# Mutating a nanobody against a VapC family toxin

The target is a VapC family toxin from a type II toxin-antitoxin system of a Solirubrobacterales bacterium. The site is a largely helical surface where hydrophobic side chains are flanked by polar and charged ones. The binder is a 112-residue nanobody.

Target sequence: MSVDGRVVLDASALLAYLNEEPGAELVKTALEGSVISSVNWLEVIQKMIPLGVTHEDLRRSLPEIEVAGFFEPHAAVAAAMREKTGHLGTSLADRACLAQALVEGVPVLTADRNLARAEVEVEVRLIR

Starting nanobody: EVQLVESGGGLVQAGGSLRLSCVASGITSRRYYMAWYRQPPGNERDWVATILLITPEYADSVKGRFTVSRDNAKNTLYLQMNSLEPEDTATYYCWDKLYDIWGQGTLVTVSS

Structure prediction before any mutation:
Amino acid sequence: MSVDGRVVLDASALLAYLNEEPGAELVKTALEGSVISSVNWLEVIQKMIPLGVTHEDLRRSLPEIEVAGFFEPHAAVAAAMREKTGHLGTSLADRACLAQALVEGVPVLTADRNLARAEVEVEVRLIR
Amino acid sequence: EVQLVESGGGLVQAGGSLRLSCVASGITSRRYYMAWYRQPPGNERDWVATILLITPEYADSVKGRFTVSRDNAKNTLYLQMNSLEPEDTATYYCWDKLYDIWGQGTLVTVSS
């Protein structure tokens, strides 16, 4: 199965791809033209640095992905979502991801089953 | 203690193929940045191929003939060498950036 159209990736989806975990092939089909919020990008970089992979290394390996800035409209949307998502234990970074997707009107790809249960006006798709 | 052990070298006729393996032991973290180098007799150690995350890169002299890959479940890095030439004769070493360690090498001899 492939993904048609632009998607927003969270850190779990991108890490699944980089680690060749279950669901990596679905992420690969969506990778060209995909977007990750700079907040979720931070999560990926932070995980990789202790493992000897620099930000520059990541960019070189992932030319297909757009890293989008996190700005005031995203902050407003992410804050508003807290009430609807708090029961799931979603982090600030999770809400940044959902906000990016809501603002762009596109779905999220994730490996996180709890995020996929979010009852927000964003389609959240599991990669496995 | 982390160790790398190469294997799969040997004598092969020009035009032949070999697959080298580099097995890691003592690993405590996932590895993302590994490479193959080779040292021809009487010469300096030369870069051959790198795998960084999911992206392979190759020296111009081996592009299209060699393929680097890995099997994370077996902690093994591979080098598939096709269309071998006498100039490919060398001791082949694997290297891991995170641990900054080398294997002991495996000799490949390509006869004309």

Numbering runs sequentially along each chain, without an antibody numbering scheme. One side of the site includes target Y17, L18, N19 and E20. The other includes the hydrophobic M48, L51, V53 and L58, along with D57, R60 and S61.

All structures and binding outcomes here were computed, and none was measured. Each round added mutations to the template, meaning the best nanobody up to that point, and was compared with it.

## Round 1: Y33S/L53I/E57Q

In the starting nanobody, CDR1 residue Y33 only grazed target G52, D57 and R60. In CDR2, L53 lay against target L18, M48, V53, L58 and S61, while E57 formed a salt bridge with target R60.

Y33S/L53I/E57Q was a poorer predicted binder and was dropped. Its complex could not be modelled reliably. Losing the charge that paired with target R60 may have mattered, but the three mutations could not be judged separately.

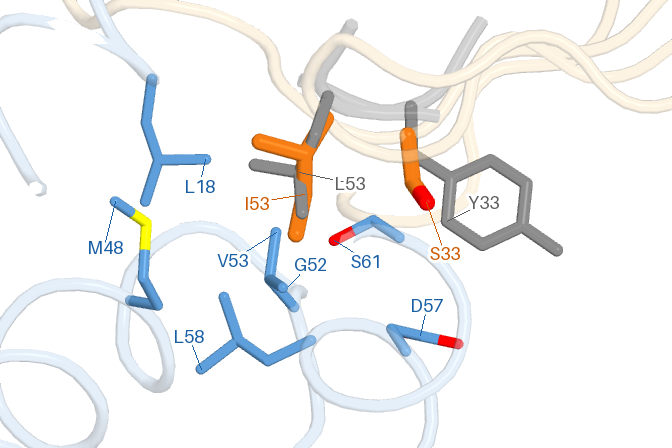
Binder L53I and Y33S near target L18, M48, V53, D57, L58 and S61, with old side chains gray, new ones orange and target residues blue. The close-ups each come from a single predicted structure, whose polar contacts are dashed; some don't hold up in repeat predictions, and the text doesn't count them.

## Round 2: Y32I/T55S

Binder Y32, in CDR1, hydrogen-bonded to target N19 and rested on target M48, L51 and V53. T55, in CDR2, just brushed target S61.

Y32I/T55S gave a large predicted loss, leaving the template unchanged. No dependable binding geometry emerged. Isoleucine has neither the reach nor the hydroxyl of tyrosine, which makes Y32I the likelier cause, although T55S may have contributed.

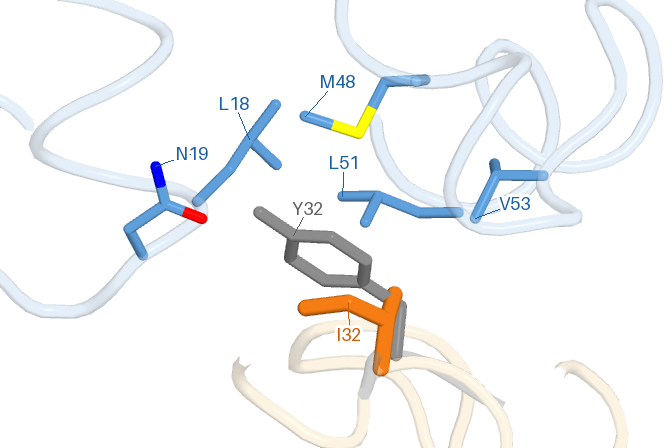
Binder Y32I with target L18, N19, M48, L51 and V53.

## Round 3: R30L/Y32P

Both mutations fell in CDR1. Binder R30 lay along target N19 and hydrogen-bonded to its backbone, while Y32 linked the same residue to the hydrophobic patch.

The pair was predicted to be damaging and was not kept. The nanobody's placement was too uncertain to read contacts from. Neither new side chain can form hydrogen bonds, and proline restricts the backbone, so the loop plausibly lost its hold on target N19.

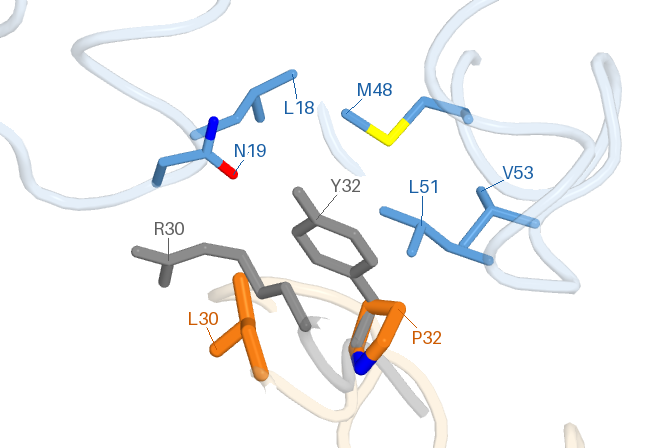
Binder Y32P and R30L beside target L18, N19, M48, L51 and V53.

## Round 4: R30L/L98V

R30L/L98V replaced the arginine beside target N19 and shortened a CDR3 leucine that touched target L51.

This variant was a much poorer predicted binder, so the template stayed. Again there was no trustworthy model of the complex. Leucine cannot reproduce the hydrogen bond of R30, and valine may fall short of target L51. Either could account for the loss.

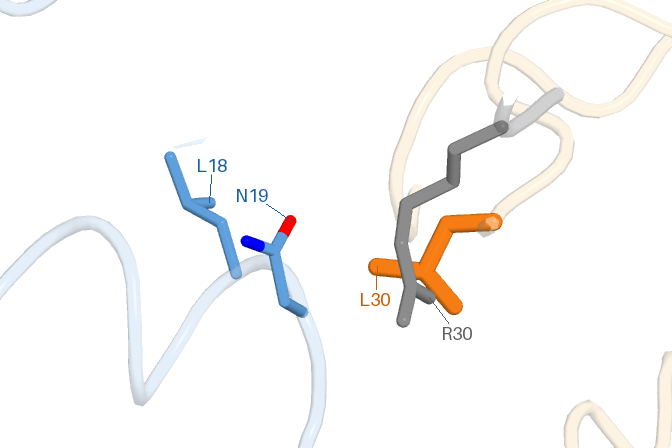
Binder R30L next to target L18 and N19.

## Round 5: I54D/L98E

Binder I54, in CDR2, sat against target Y17 and L18, and binder L98 against target L51. I54D/L98E made both positions acidic.

A large predicted loss followed, and the pair was discarded. The modelling did not settle on a bound arrangement. Carboxylates are costly to bury against hydrophobic surfaces, and D54 might also have been repelled by target E20, though neither mutation was tested alone.

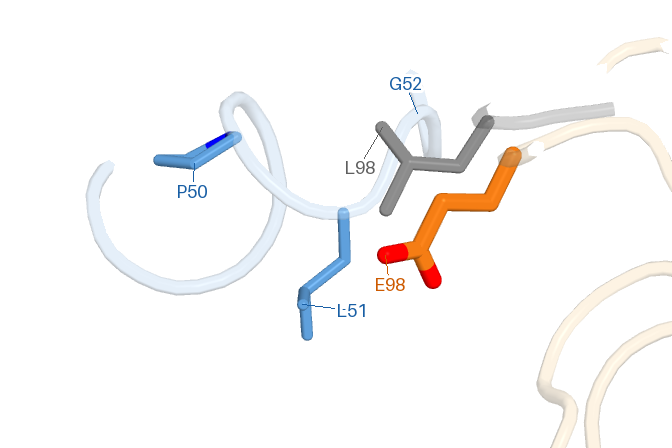
Binder L98E near target P50, L51 and G52.

## Round 6: I54L

I54L swapped the isoleucine touching target Y17 and L18 for its isomer, moving the branch one carbon away from the backbone.

The mutation was predicted to be advantageous and entered the template. L54 kept the contact with target Y17 and met E20 in place of L18, while binder framework residue N72 lost its hydrogen bond to target E20. Leucine's shape probably suited this edge of the site well enough to offset that loss.

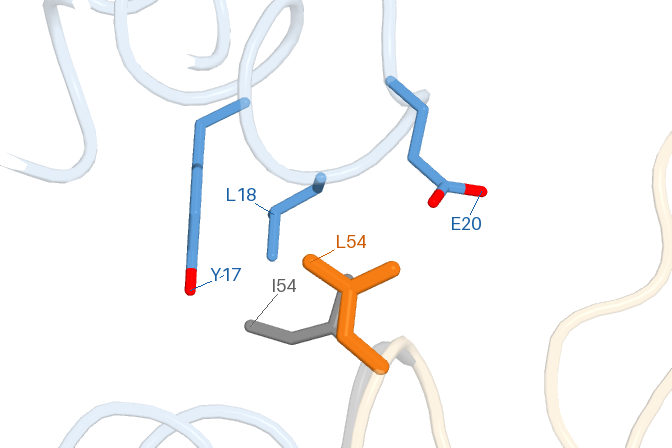
Binder I54L with target Y17, L18 and E20.

## Round 7: L53I

Binder L53 spanned target L18, M48, V53, L58 and S61. This time L53I was made alone, on the template carrying L54.

The result was a better predicted binder, which became the template. I53 touched only target L18 and M48, so the contacts did not explain the gain. The result hinted that Y33S or E57Q had caused the trouble in round 1, although the background differed.

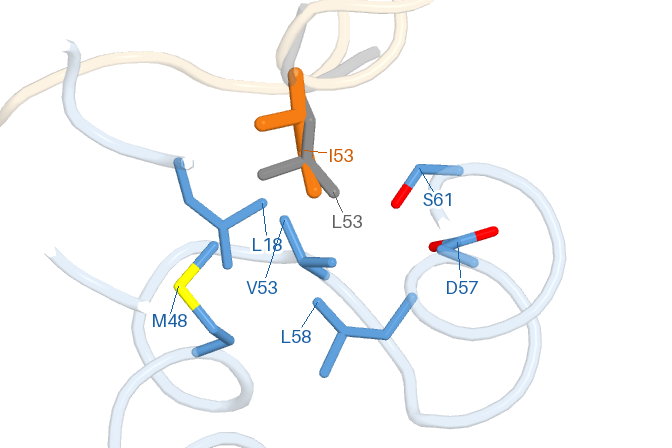
Binder L53I among target L18, M48, V53, D57, L58 and S61.

## Round 8: R30N

By now, binder R30 formed a salt bridge with target E20 as well as touching and hydrogen-bonding to target N19. R30N substituted a shorter, neutral side chain.

It was predicted to be severely damaging and was rejected. N30 made no lasting contact with the target. Polarity alone was evidently insufficient: the position seemed to need arginine's length and charge, which also fitted the losses in both variants containing R30L.

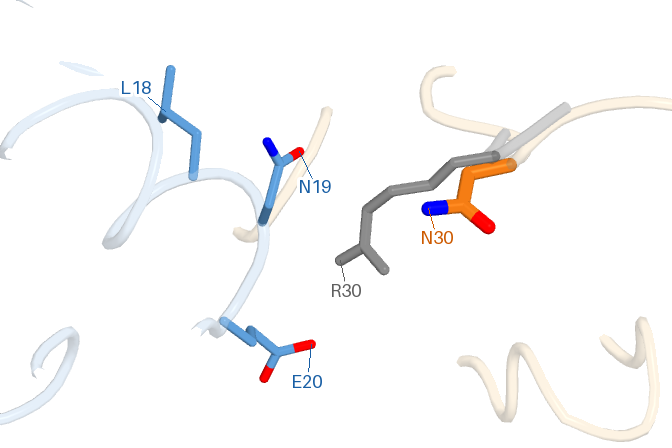
Binder R30N beside target L18, N19 and E20.

## Round 9: Y32K

Binder Y32 still hydrogen-bonded to target N19 and covered target M48, L51 and V53. Y32K replaced its ring with a flexible, charged chain.

The predicted loss was large, and tyrosine stayed. K32 hydrogen-bonded to target N19 and the backbone of L18, and touched L51 and V53, but no longer reached M48. Binder R30 also lost its packing against target N19 and its salt bridge to E20. New contacts from binder I53 to target V53 and binder T55 to target S61 did not compensate. The broad ring probably both covered the patch and helped position CDR1.

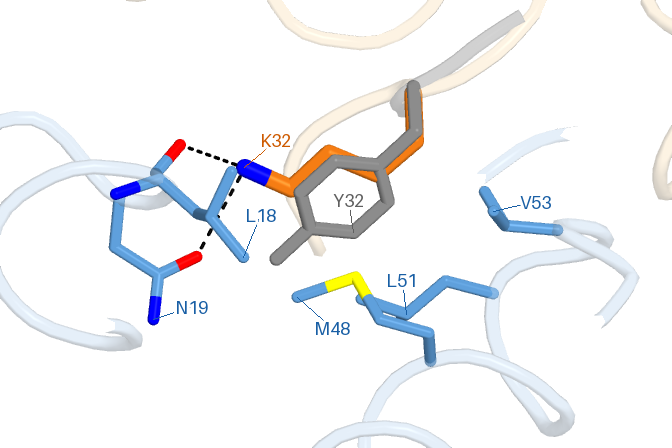
Binder Y32K with target L18, N19, M48, L51 and V53.

## Round 10: L98K/D100K

In CDR3, binder L98 touched target L51, whereas D100 had no persistent partner on the target. L98K/D100K made both positions basic.

Together they produced a predicted gain and were carried forward. K98 still lay against target L51, presumably through its aliphatic stem, and K100 stayed clear of the target. Elsewhere, binder I53 reached target V53, and framework R70 formed a salt bridge with target E20. The added positive charge may have suited a target with acidic residues around the site, but neither lysine could be credited individually.

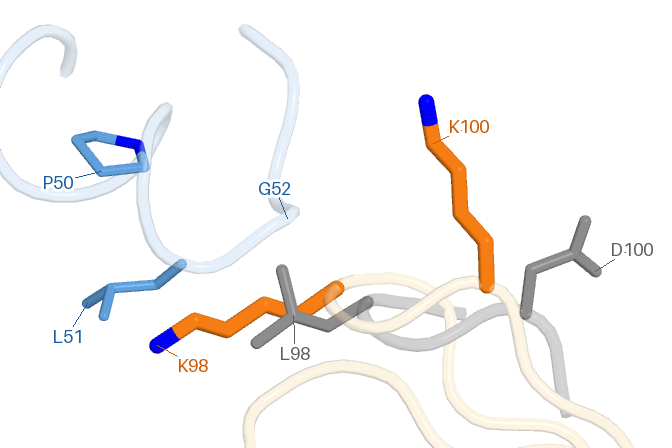
Binder L98K and D100K, with target P50, L51 and G52.

## Round 11: I53T

Binder I53 nestled against target L18, M48 and V53. I53T kept the branching but made the side chain smaller and polar.

This was a much poorer predicted binder and was set aside. T53 left its hydrophobic partners for target Y17, S61 and L62. The surrounding interface shifted too: binder L52 picked up target V53 as binder Y32 lost it, and CDR1 made extra contacts with target N19. The position most likely needed a larger, fully nonpolar side chain to seat CDR2.

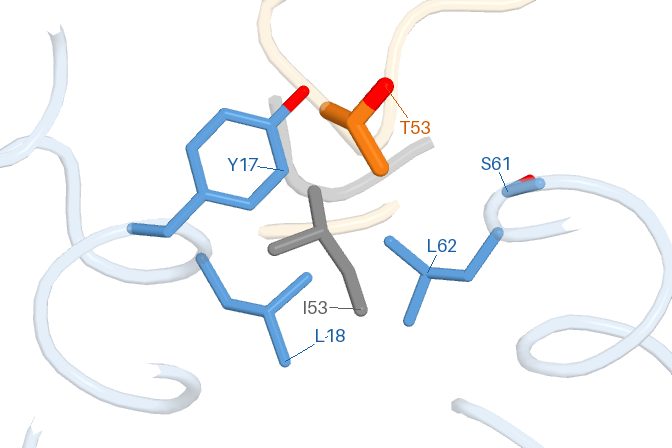
Binder I53T near target Y17, L18, S61 and L62, with the old binder laid onto the new pose.

## Round 12: M34V/L54H/K98R

Binder M34, in CDR1, made no regular target contact. L54 touched target Y17 and E20, and K98 touched target L51.

M34V/L54H/K98R was predicted to be tolerated, with no real change, so the template stood. H54 and R98 kept those partners and added hydrogen bonds to the backbones of target Y17 and P50, respectively. R98 also reached target G52, while V34 remained out of contact. Binder I53 gained target S61 but lost M48 and V53, and the salt bridge from binder R70 disappeared. Gains and losses may have cancelled.

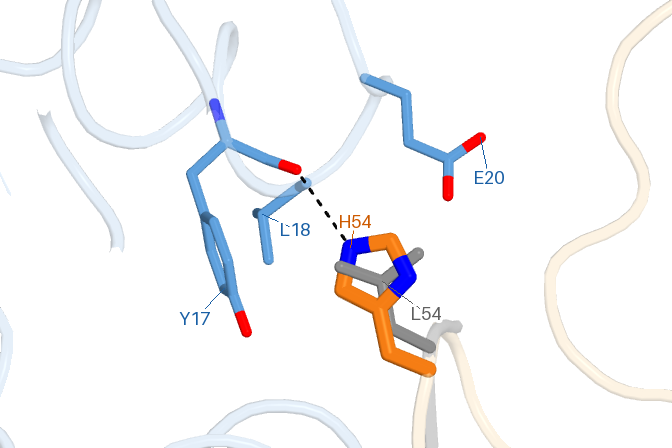
Binder L54H with target Y17, L18 and E20.

## Round 13: T55I

Binder T55 made only glancing contact with target S61. T55I replaced its hydroxyl with a larger, nonpolar group.

The mutation was predicted to be damaging and was not adopted. I55 did sit more firmly against target S61, so the contacts alone did not explain the loss. A hydrophobic group may simply have been a poor match for this polar spot.

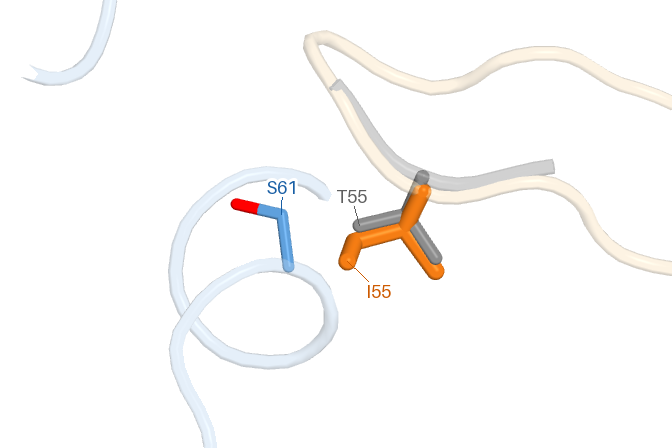
Binder T55I next to target S61.

## Round 14: M34V/I53L

M34V/I53L changed the noncontacting binder M34 and restored leucine at position 53, where isoleucine touched target L18, M48 and V53.

Predicted binding was essentially unchanged, and the template was retained. L53 added target L58 and S61 to those contacts, V34 touched nothing on the target, and binder R70 lost its salt bridge to target E20. Leucine and isoleucine both appeared workable here, with the preference perhaps depending on the rest of the nanobody.

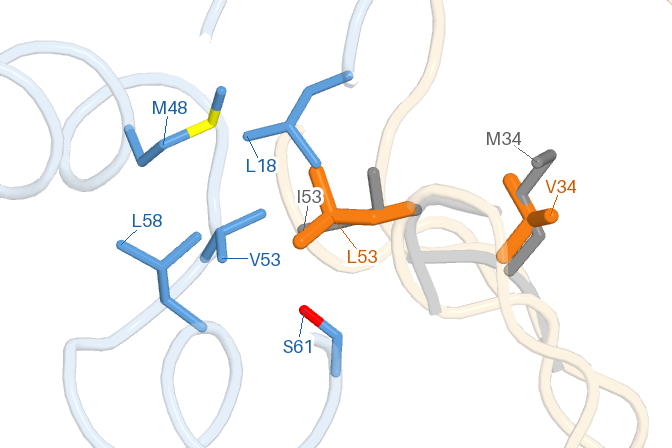
Binder I53L and M34V, with target L18, M48, V53, L58 and S61.

## Round 15: M34V/I53L/P56T

The same pair was joined by P56T in CDR2. Like M34, binder P56 had no consistent target contact, while I53 lay against target L18, M48 and V53.

The triple mutant was a better predicted binder and became the template. L53 touched target L18, M48, L58 and S61, while V34 and T56 stayed off the target. Binder Y32 gained packing against target N19, as did binder T55 against target S61, and the R70 salt bridge was again lost. Comparison with round 14 pointed to P56T as the helpful mutation in this background. Removing the proline may have let CDR2 settle more comfortably.

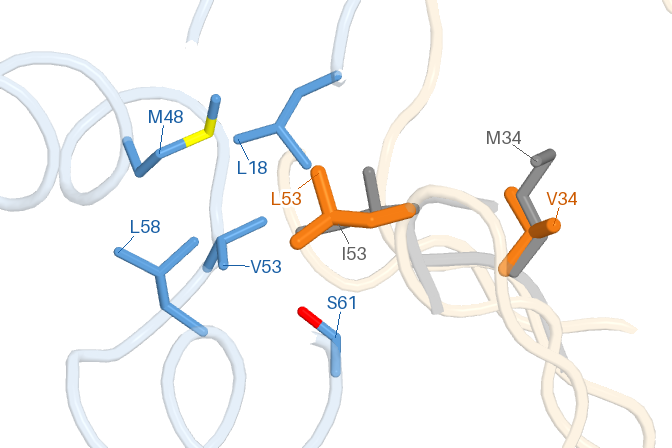
Binder I53L and M34V shown against target L18, M48, V53, L58 and S61.

## Round 16: L52R/K97R

Binder L52, in CDR2, lay across target D57, R60 and S61. K97, in CDR3, formed a salt bridge with target D57.

L52R/K97R brought a large predicted loss and was discarded. No reliable complex was obtained. Bulky arginines may have crowded the space around target D57, and R52 could have been repelled by target R60, but their effects were not separated.

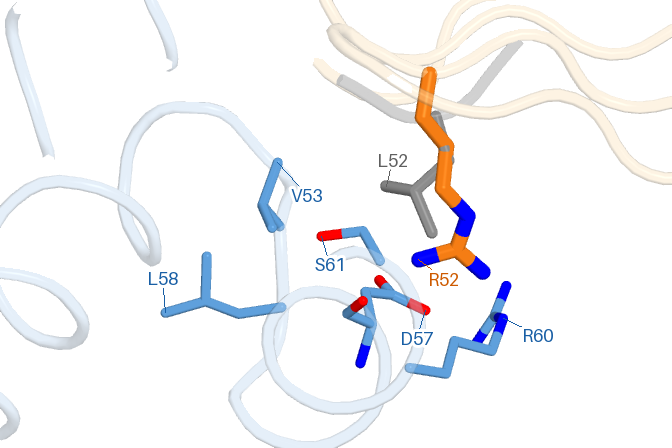
Binder L52R near target V53, D57, L58, R60 and S61, with the variant laid onto the earlier design's pose.

## Round 17: Y32D/L52V

Binder Y32 hydrogen-bonded to target N19 and lay against N19, M48, L51 and V53. Binder L52 covered target D57, R60 and S61.

Y32D/L52V was predicted to be strongly damaging, and the template held. D32 retained only target L51, and V52 only target D57. Binder R30 and E57 also lost packing against target E20 and R60, respectively. Binder K97 gained contact with target G52, including a backbone hydrogen bond, and binder L53 reached target V53. Both replacements were probably too short to cover the original surfaces, and aspartate put a charge beside a hydrophobic patch.

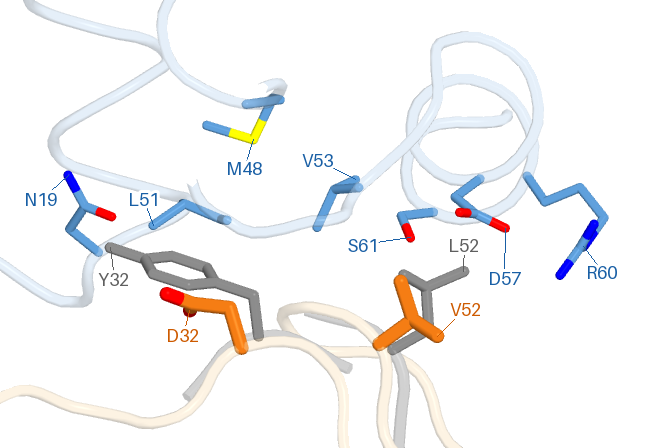
Binder Y32D and L52V with target N19, M48, L51, V53, D57, R60 and S61.

## Round 18: L54H/T55I/K100D

Binder L54 touched target Y17 and E20, T55 touched target S61, and K100 had no stable target contact.

L54H/T55I/K100D was a poorer predicted binder and was not kept. H54 added a hydrogen bond to the backbone of target Y17, I55 extended to target R60, and D100 remained out of contact. Meanwhile, binder L52 lost target R60, and binder L53 lost target M48 and L58. T55I was a reasonable suspect given round 13, but the other mutations could have contributed.

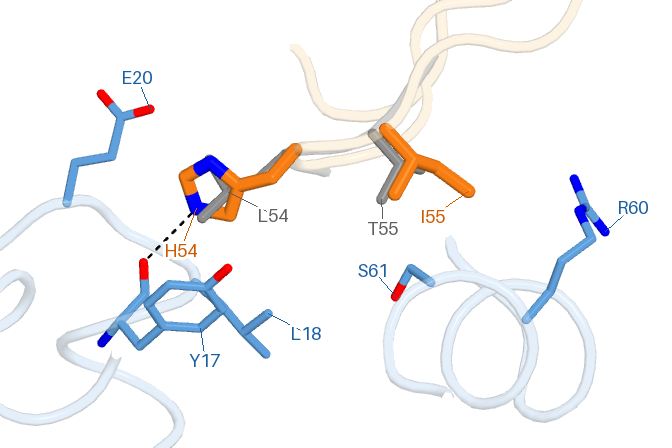
Binder L54H and T55I beside target Y17, L18, E20, R60 and S61.

## The best design and what the target wants

The round 15 template was the best overall, differing from the start by M34V/I54L/P56T/L98K/D100K. It was a far better predicted binder than the starting nanobody, and its interface was modelled with confidence.

Final nanobody: EVQLVESGGGLVQAGGSLRLSCVASGITSRRYYVAWYRQPPGNERDWVATILLLTTEYADSVKGRFTVSRDNAKNTLYLQMNSLEPEDTATYYCWDKKYKIWGQGTLVTVSS

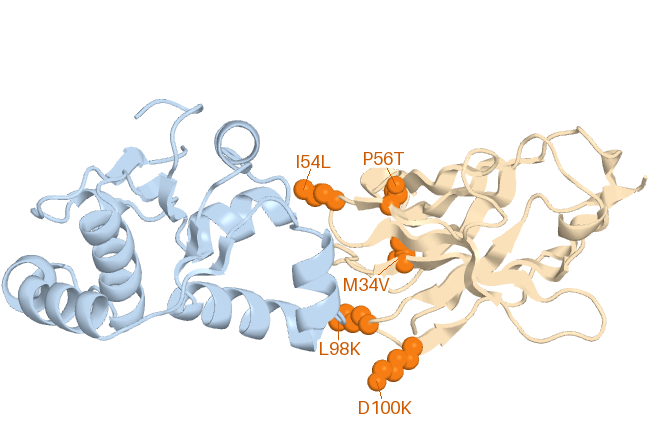
The whole final complex, with the target pale blue, the binder pale orange and the side chains that differ from the start as orange spheres.

In CDR1, the predictions favored a long, positive arginine at position 30 to reach target N19 and E20. They also favored tyrosine at 32, which hydrogen-bonded to target N19 while covering M48, L51 and V53. Every variant that replaced either residue was a predicted loss.

In CDR2, they favored a hydrophobic run: leucine at 52 across target D57, R60 and S61, leucine or isoleucine at 53 against target L18 and M48, and leucine at 54 beside target Y17. Threonine was preferred to isoleucine at 55 and, in the background tested, to proline at 56.

Around that core, the best design kept salt bridges from binder E57 to target R60 and from binder K97 to target D57, although neither was tested alone. Lysines at binder positions 98 and 100 were favored as a pair.

The predictions argued against shortening binder R30, replacing the Y32 ring or making position 53 small and polar. With less certainty, they also disfavored acidic residues facing the hydrophobic surfaces and extra bulk around target D57. Added contacts were no guarantee of a predicted gain, particularly when they came at the expense of the central packing.